Engineer: The target is a bacterial VWA domain-containing protein: MGENLEKKSRILVILSDGWEKGDVEMLKKQMIIFKKGFKKIIWLNPNLKYDNYEPLCMGMAAAMPYIDYFLPCHNLKNLEAFIEIIKKI

The starting antibody Fv, numbered sequentially along each chain, is: VH: QVQLVQSGSEVKKPGASVKVSCKASGYIFELSPVSWVRQAPGQGLEWMGWILPATSETKYGNNLQGRVTVTTDTSTATAYMEVRSLTSDDTAVYYCARGANSPDYKYFDVWGQGTLVTVSS VL: DVVMTQSPLSLPVTLGQPASISCRSSQSLLFSGVFSFLNWFQQRPGQSPRRLIYKASNRASGVPDRFSGSGSGTTFTLKISRVEAEDVGIYYCMQHLRYPYTFGQGTKVEIK

Folding the sequences together gives this model.
């Protein structure tokens, strides 16, 4: 995901079920860059349930401080609903 | 500013149901869970459940034997909590509270004013 | 269910003196080895609860610096460095790592 010149006006949406194989320090550095370049950062996890965070990895723990909204996204219907919600941001 | 404003106090007879509303303002309602917590007179706090308005996903506590239903109306930014088959043990102040936008930071950062539900014959 | 146990349950204190409240969980609240999912709340008489501390040690916005939290895993402490009259109320710890979310029994702080 690239940054853009309009950092105050843009919202970054990350659709991912984890960061299992990446370098944790690289992820942290990238999230710091994203935090500077975007108004809000939304992480949508297609497999996340709000029941428990037990299957979280070290990468997700490193990213959490930089995420404004961390939400489940179970299907296309949820994604369409989130598009309408994002317009409110 | 972020606010949660609840419906007024209620008096109910045993066996009835009660539905408490919680109107949110000052934030994007769909993106934060709403939790419900109750407090019997002179007692501590008991978590009853939550709902995420964006997906309608819910989770409930163990104590109310399926008698609780939480819902939302996103068009009015209002959460609802209903307790069925009331007994005198359900007499309590019922609170709504905003959950976290992030899983690690903002659990219960804003609370409603509370709604007293009294169950008596 | 994760059981949260507070001590003491009643805490009379003299104005200007420190106060300390303990909270113990029956299971570790440490997430990924990084932070503990433990909040502290204050409930003044007749009011809704107010969040004081999140992630065991972080003061919420607008909370005076005389409040501090410490601890990790299963044992946690809330401290008030100098108790003021407005600190009267009941203090609760709450865990939010595992469902159902659970609170301690509460600690009633009174001033003489």
């Amino acid at each position: 995901m690239g940054e853009n010149l309009e950092k105050k006006s843009r919202i970054l949406v990350i659709l991912s079920d984890g960061w299992e194989k990446g370098d944790v320090e690289m992820l942290k550095k990238q999230m710091i860059i994203f935090k500077k370049g975007f108004k809000k950062i939304i992480w949508l996890n297609p497999n996340l349930k709000y029941d428990n965070y037990e299957p979280l990895c070290m990468g997700m723990a490193a990213a959490m401080p930089y995420i404004d909204y961390f939400l489940p996204c179970h299907n296309l219907k949820n994604l369409e609903a989130f598009i309408e919600i994002i317009k409110k941001i | 500013q972020v606010q949660l404003v609840q419906s007024g106090s209620e008096v109910k007879k045993p066996g009835a149901s009660v539905k408490v509303s919680c109107k949110a303002s000052g934030y994007i309602f769909e993106l934060s869970p709403v939790s419900w917590v109750r407090q019997a007179p002179g007692q501590g706090l008991e978590w009853m459940g939550w709902i995420l308005p964006a997906t309608s996903e819910t989770k409930y506590g163990n104590n109310l034997q399926g008698r609780v239903t939480v819902t939302t109306d996103t068009s009015t930014a209002t959460a609802y909590m209903e307790v069925r088959s009331l007994t005198s043990d359900d007499t309590a102040v019922y609170y709504c509270a905003r959950g976290a936008n992030s899983p690690d930071y903002k659990y219960f950062d804003v609370w409603g004013q509370g709604t007293l539900v009294t169950v008596s014959s | 269910d994760v059981v949260m146990t507070q001590s003491p349950l009643s805490l009379p204190v003299t104005l200007g003196q420190p106060a300390s409240i303990s909270c113990r969980s029956s299971q570790s609240l440490l997430f990924s080895g990084v932070f503990s999912f433990l909040n502290w709340f204050q409930q003044r008489p007749g009011q809704s609860p107010r969040r004081l501390i999140y992630k065991a040690s972080n003061r919420a916005s607008g909370v005076p610096d005389r409040f501090s939290g410490s601890g990790s895993g299963t044992t946690f402490t809330l401290k008030i460095s100098r108790v003021e009259a407005e600190d009267v109320g009941i203090y609760y710890c709450m865990q939010h790592l595992r469902y159902p979310y659970t609170f301690g029994q509460g600690t009633k702080v009174e001033i003489k």

Analyst: Every structure and effect on binding here is a computed prediction, plausible but not measured.

Engineer: Does VH S102G with VH Y105F raise, lower or preserve binding?

Analyst: It lowers predicted binding. VH S102 grazes target M64, I67 and F70, while VH Y105 has no stable contact. The variant cannot be placed reliably on the target, so the contacts offer no explanation.

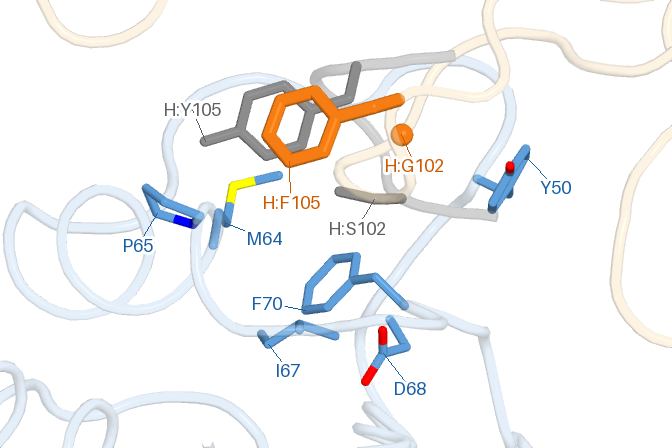
VH S102G and Y105F near target M64, I67 and F70, with old side chains gray, new ones orange and target residues blue. Each close-up shows one of several predicted models, with close polar atoms joined by dashes; the text counts only contacts that most of the models share.

Engineer: Does a variant with VH N101M and S102G plus VL F35Y and Y99L outperform the starting design?

Analyst: Yes, it is predicted to, and it becomes the best design so far. VH N101 only brushes target F70, whereas methionine nestles against L48, Y50, Y53 and F70, a largely aromatic patch suited to a flexible, nonpolar side chain. VH G102 makes only light contact. The new hydroxyl of VL Y35 hydrogen-bonds to the target's A61 backbone, and VL L99 keeps the contact with target D51. VH E30 loses its salt bridge to target K88. No mutation can take the credit alone.

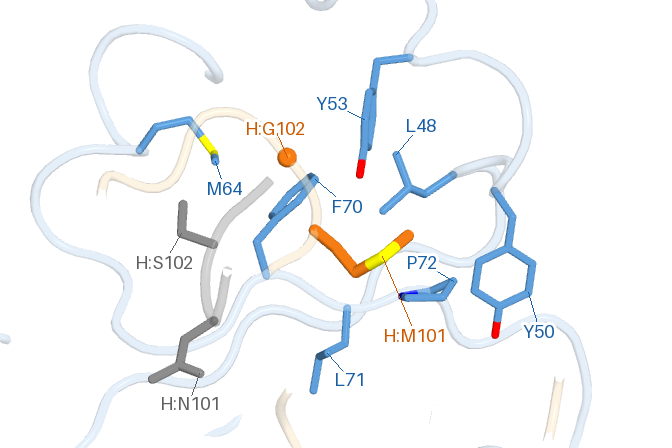
VH N101M and S102G near target L48, Y50, Y53 and F70, with the old binder laid onto the new pose.

Engineer: Can VH I28F with VH M101L out-bind that design?

Analyst: No, it falls short in the predictions. At VH 28, phenylalanine trades target Y69 for I85 and K88, keeping I89. At VH 101, leucine gains target P72 and a backbone hydrogen bond to Y53 but gives up L48 and F70. Losing Y69 or F70 may matter, and the return of the VH E30 salt bridge does not rescue the variant.

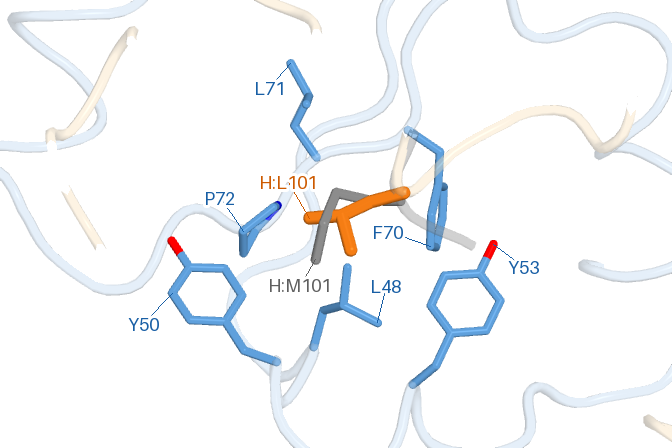
VH M101L near target L48, Y50, Y53, F70 and P72.

Engineer: Which way does VH T55N move binding?

Analyst: Down, by prediction. Threonine rests against target N78 and F82, while asparagine only skims P72 and N78. Threonine's methyl group probably suits the F82 ring better than a polar amide does. VH I28 and L31 also lose target Y69 and L71, respectively.

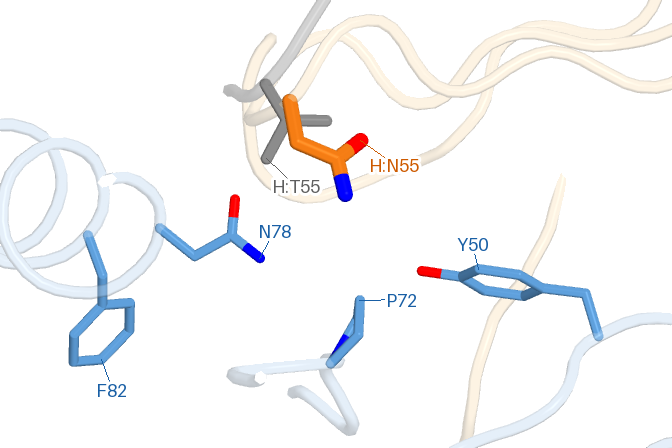
VH T55N near target P72, N78 and F82.

Engineer: Do VH I28L and T55S with VL F31T and R98W outperform the best design so far?

Analyst: No, predicted binding is far weaker, with no trustworthy pose. Before the change, VH I28 lies against target Y69 and I89, VH T55 against N78 and F82, and VL F31 against Y53 and L56, while VL R98 grazes N52. Disturbing several nonpolar contacts at once may be the cause.

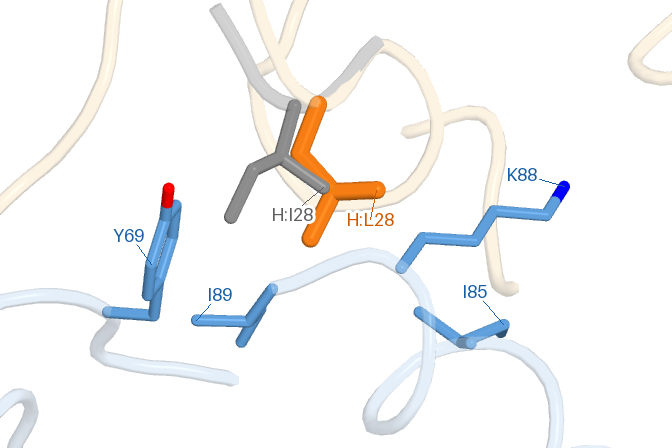
VH I28L near target Y69, I85 and I89.

Engineer: Can VH P33Y with VL S32G beat the best design so far?

Analyst: Yes, it is expected to, and both mutations are kept. VH P33 has no lasting contact, but tyrosine reaches target Y50, ring against ring. Glycine at VL 32 gives up serine's hydrogen bond to the target's L56 backbone and lightly touches L56, C57, M58 and A61. Meanwhile VL F31 gains target A61 and M64, and VH M101 forms a backbone-to-backbone hydrogen bond with target F70. Either mutation could be responsible.

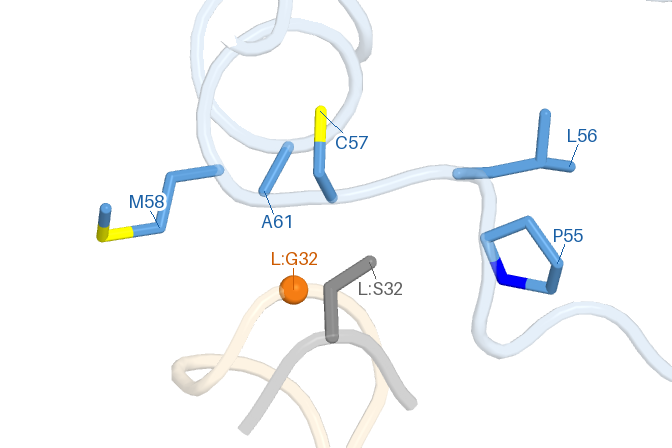
VL S32G near target L56, C57, M58 and A61.

Engineer: Does VH Y33T with VL G32K strengthen, weaken or preserve binding?

Analyst: It weakens modelled binding. Threonine at VH 33 seems too short to reach target Y50. Lysine at VL 32 leans on target L56 and hydrogen-bonds to its backbone, but VH M101 loses its bond to F70 and VL F31 loses M64. This roughly undoes the previous trial's contact gains.

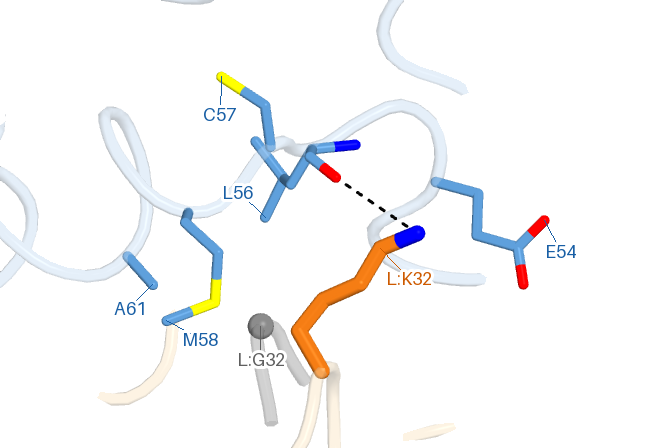
VL G32K near target L56, C57, M58 and A61.

Engineer: Does a variant with VH Y105D and Y107R plus VL G32A and Y101I do better than the best design so far?

Analyst: No, they are predicted to perform alike, so nothing is adopted. None of those tyrosines holds a steady target contact, nor do their replacements, which may explain the tolerance even for charges. Alanine at VL 32 stays in light contact with target C57 and A61.

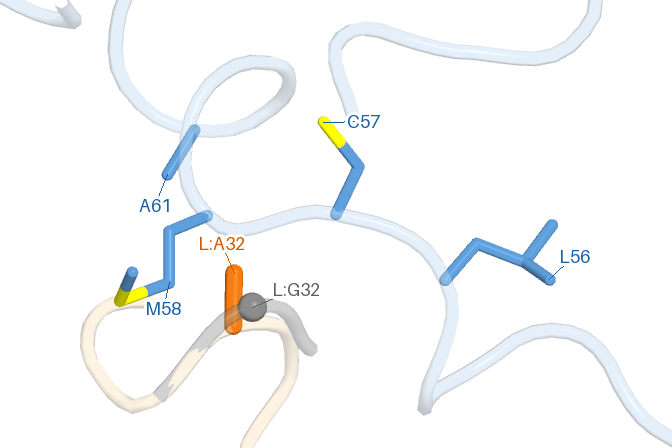
VL G32A near target C57 and A61.

Engineer: Can VH P103K out-bind the best design so far?

Analyst: Yes, the predictions say it can, and it is carried forward. Proline sits against target I67 and D68. Lysine keeps those, adds P65, forms a salt bridge with D68 and makes a backbone-to-backbone hydrogen bond with I67. Its positive charge and its backbone NH, both absent in proline, plausibly suit this loop. The gain comes despite VH D104 now lying near the like-charged target D68.

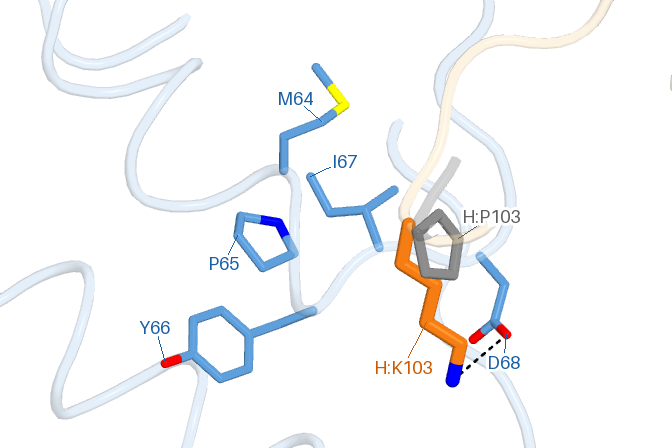
VH P103K near target P65, I67 and D68.

Engineer: What do VH M101G and VL G32S do to binding?

Analyst: They preserve it in the predictions, and are not kept. Glycine loses methionine's packing with target M64 and F70 but retains the backbone bond to F70. Serine at VL 32 hydrogen-bonds to the target backbone at L56 and C57, and VH Y107 and VL Y101 engage target Y53. These gains may offset the loss, or the backbone at VH 101 may matter more than its side chain.

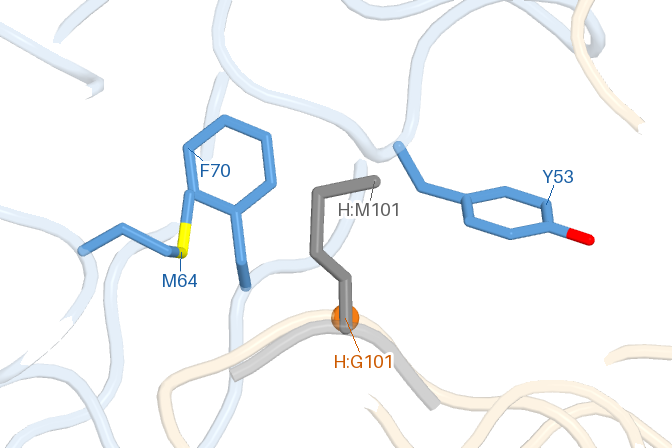
VH M101G near target Y53, M64 and F70.

Engineer: Do VH Y33L, W50M and M101Y with VL Y35F outperform the best design so far?

Analyst: No, they are expected to underperform. VH L33 and M50 still touch target Y50, but the hydrogen bond VH Y33 makes to it is gone. Tyrosine at VH 101 keeps target F70 and swaps M64 for Y50. VL F35 stays against target A61 without the hydroxyl that bonded to its backbone. The lost hydrogen bonds are possible causes, but none is isolated.

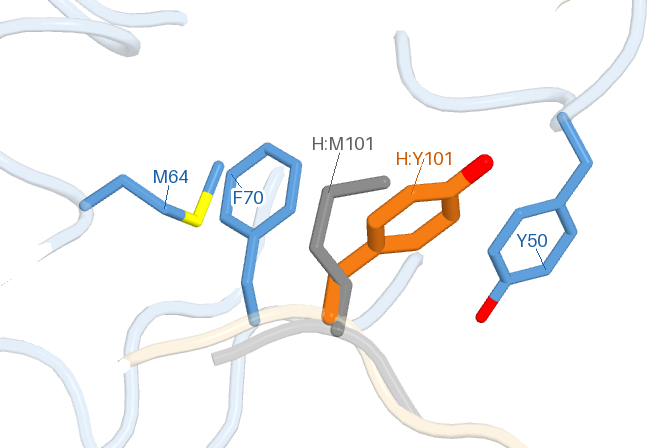
VH M101Y near target Y50, M64 and F70.

Engineer: Can VL Y35I alone beat the best design so far?

Analyst: No, the prediction is a tie, and tyrosine stays. Isoleucine loses both the packing and the hydrogen bond with target A61. That contact appears dispensable here, so its loss is unlikely to explain the previous trial by itself.

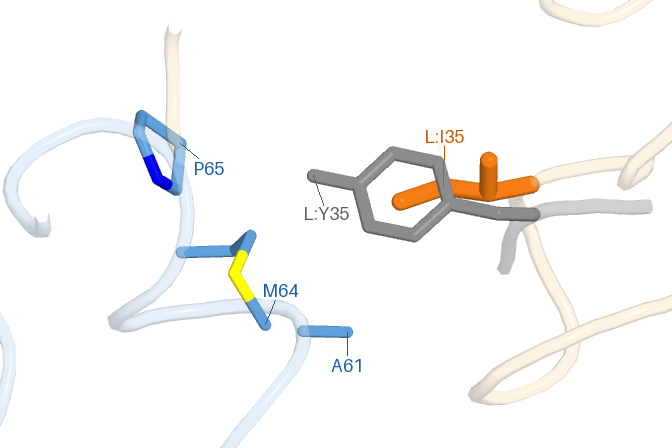
VL Y35I near target A61, M64 and P65.

Engineer: Does VH I28V raise, lower or preserve binding?

Analyst: It preserves predicted binding, and isoleucine remains. Isoleucine lies against target Y69 and I89, while the shorter valine only grazes them and I85. A snug fit there seems unnecessary.

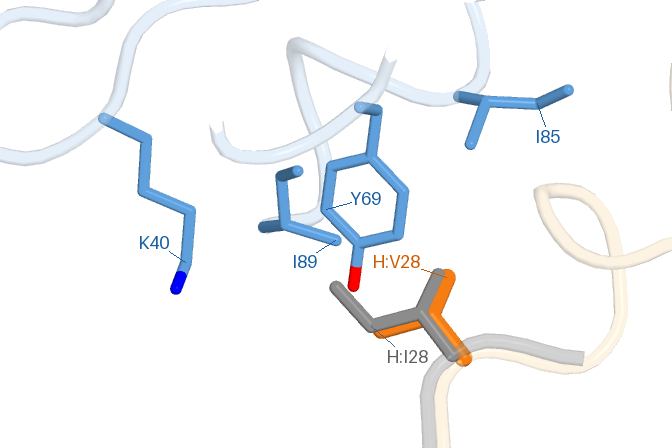
VH I28V near target Y69, I85 and I89.

Engineer: Is VH G102L with VL L99Y an improvement on the best design so far?

Analyst: No, modelled binding is much weaker. VH G102 skims target M64, I67 and D68. Leucine instead presses on F70, and VH M101 loses its packing with M64 and F70 as well as its backbone bond. The added bulk probably displaces the loop, although VL 99 also changes partner, from target Y50 to D51, and may share the blame.

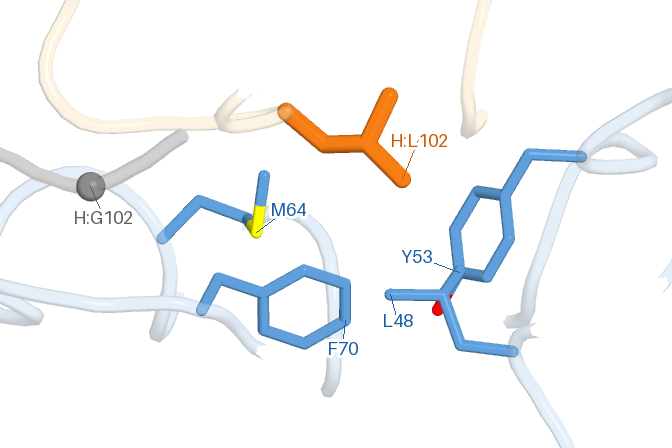
VH G102L near target Y53, M64 and F70, with the old binder laid onto the new pose.

Engineer: Can VL R98H out-bind the best design so far?

Analyst: No, they tie in the predictions, and arginine is retained. Its salt bridge to target E54 disappears, and histidine finds no stable partner. The charge pair seems to add little, perhaps because water competes for it.

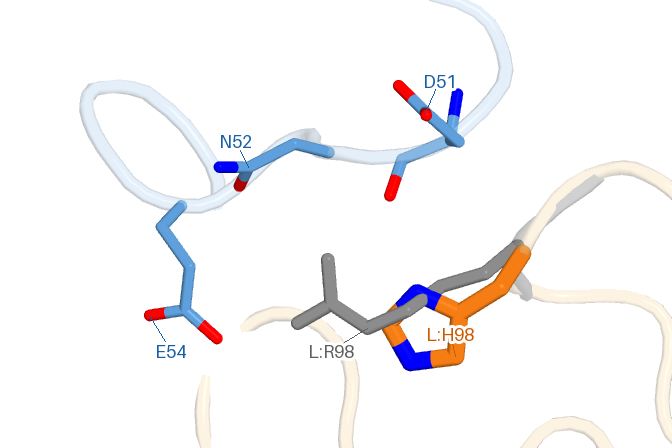
VL R98H near target D51, N52 and E54.

Engineer: Does VH W50M on its own change binding?

Analyst: Predicted binding is about the same, so tryptophan stays. Both side chains rest on target Y50, suggesting that a sizeable nonpolar group suffices without being aromatic.

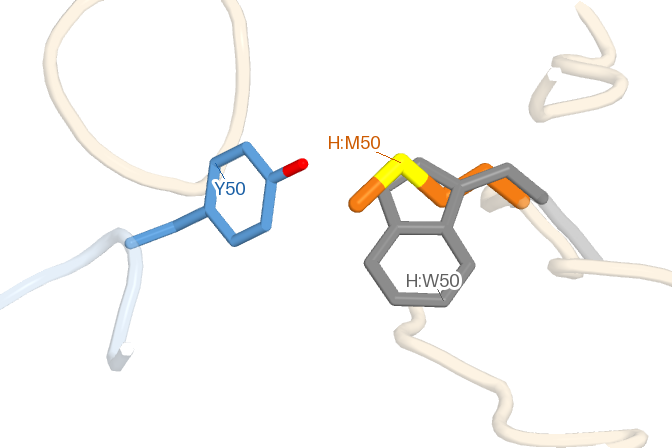
VH W50M beside target Y50.

Engineer: Does VH A54G outperform the best design so far?

Analyst: No, it is predicted to underperform. Alanine's methyl group sits against target F82, whereas glycine only brushes A81 and I85. The lost packing, or a floppier loop, could explain it. As with VH T55N, losing F82 accompanies a decline.

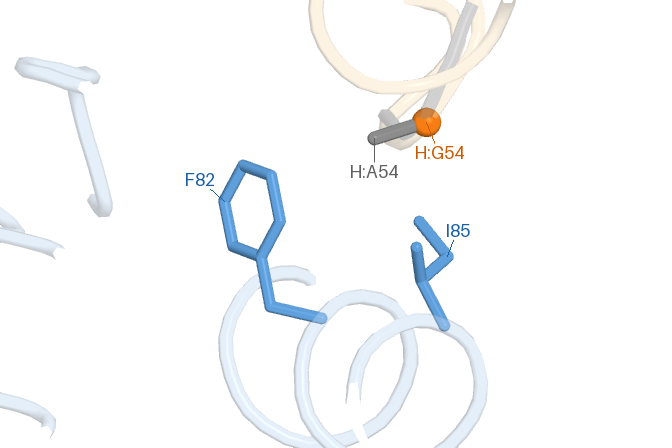
VH A54G near target F82 and I85.

Engineer: Can VH G99A with VH Y105F beat the best design so far?

Analyst: Yes, it is expected to, and both are kept. Neither position contacts the target steadily, before or after. Yet VH M101 gains target M60, and VL F31 gains C57 and A61. The effect is presumably indirect, perhaps through a firmer CDR-H3 loop, and cannot be assigned to either mutation.

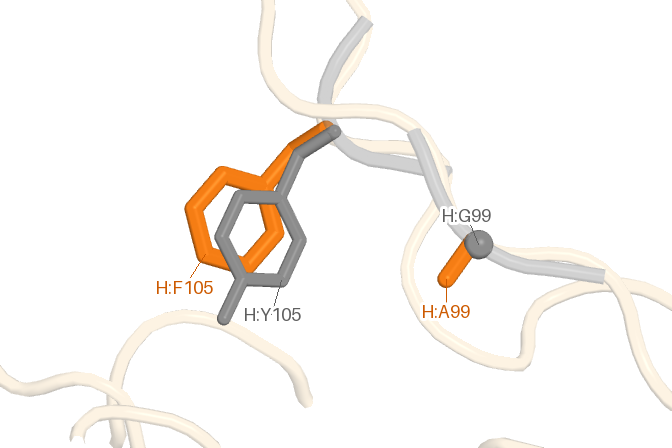
VH G99A and Y105F, with no target residue near enough to be drawn.

Engineer: Which design is best overall?

Analyst: That last one, with a confidently modelled interface and far better predicted binding than the start. It carries VH P33Y, G99A, N101M, S102G, P103K and Y105F, plus VL S32G, F35Y and Y99L: VH: QVQLVQSGSEVKKPGASVKVSCKASGYIFELSYVSWVRQAPGQGLEWMGWILPATSETKYGNNLQGRVTVTTDTSTATAYMEVRSLTSDDTAVYYCARAAMGKDFKYFDVWGQGTLVTVSS VL: DVVMTQSPLSLPVTLGQPASISCRSSQSLLFGGVYSFLNWFQQRPGQSPRRLIYKASNRASGVPDRFSGSGSGTTFTLKISRVEAEDVGIYYCMQHLRLPYTFGQGTKVEIK

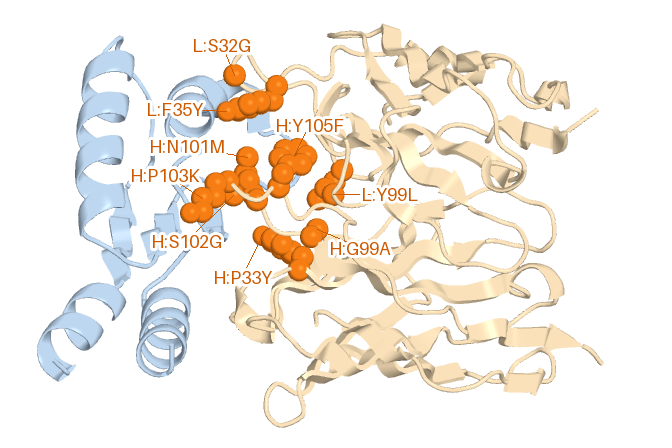
The final complex, with the target pale blue, the binder pale orange and side chains that differ from the start as orange spheres.

Engineer: What does this target want from a binder?

Analyst: The predictions favor broad nonpolar packing secured by backbone hydrogen bonds. In CDR-H3, they favor a backbone at VH 101 that pairs with target F70, glycine at VH 102, and lysine at VH 103 to engage target I67 and D68. Methionine fits VH 101, though glycine ties when paired with VL G32S.

Target F82 suits the methyl-bearing VH A54 and T55, while VH L31 and L52 cover the patch around target L71. Target Y50 is met by tyrosine at VH 33 and tryptophan or methionine at VH 50. VL F31 spans target Y53, C57, M60, A61 and M64, with a small residue favored beside it at VL 32.

The predictions argue against glycine at VH 54 and asparagine at VH 55 and, less certainly because other mutations accompany them, against bulk at VH 102 and losing the tyrosine at VH 33. They put little weight on the salt bridges to target E54 and K88 or the hydrogen bond to A61.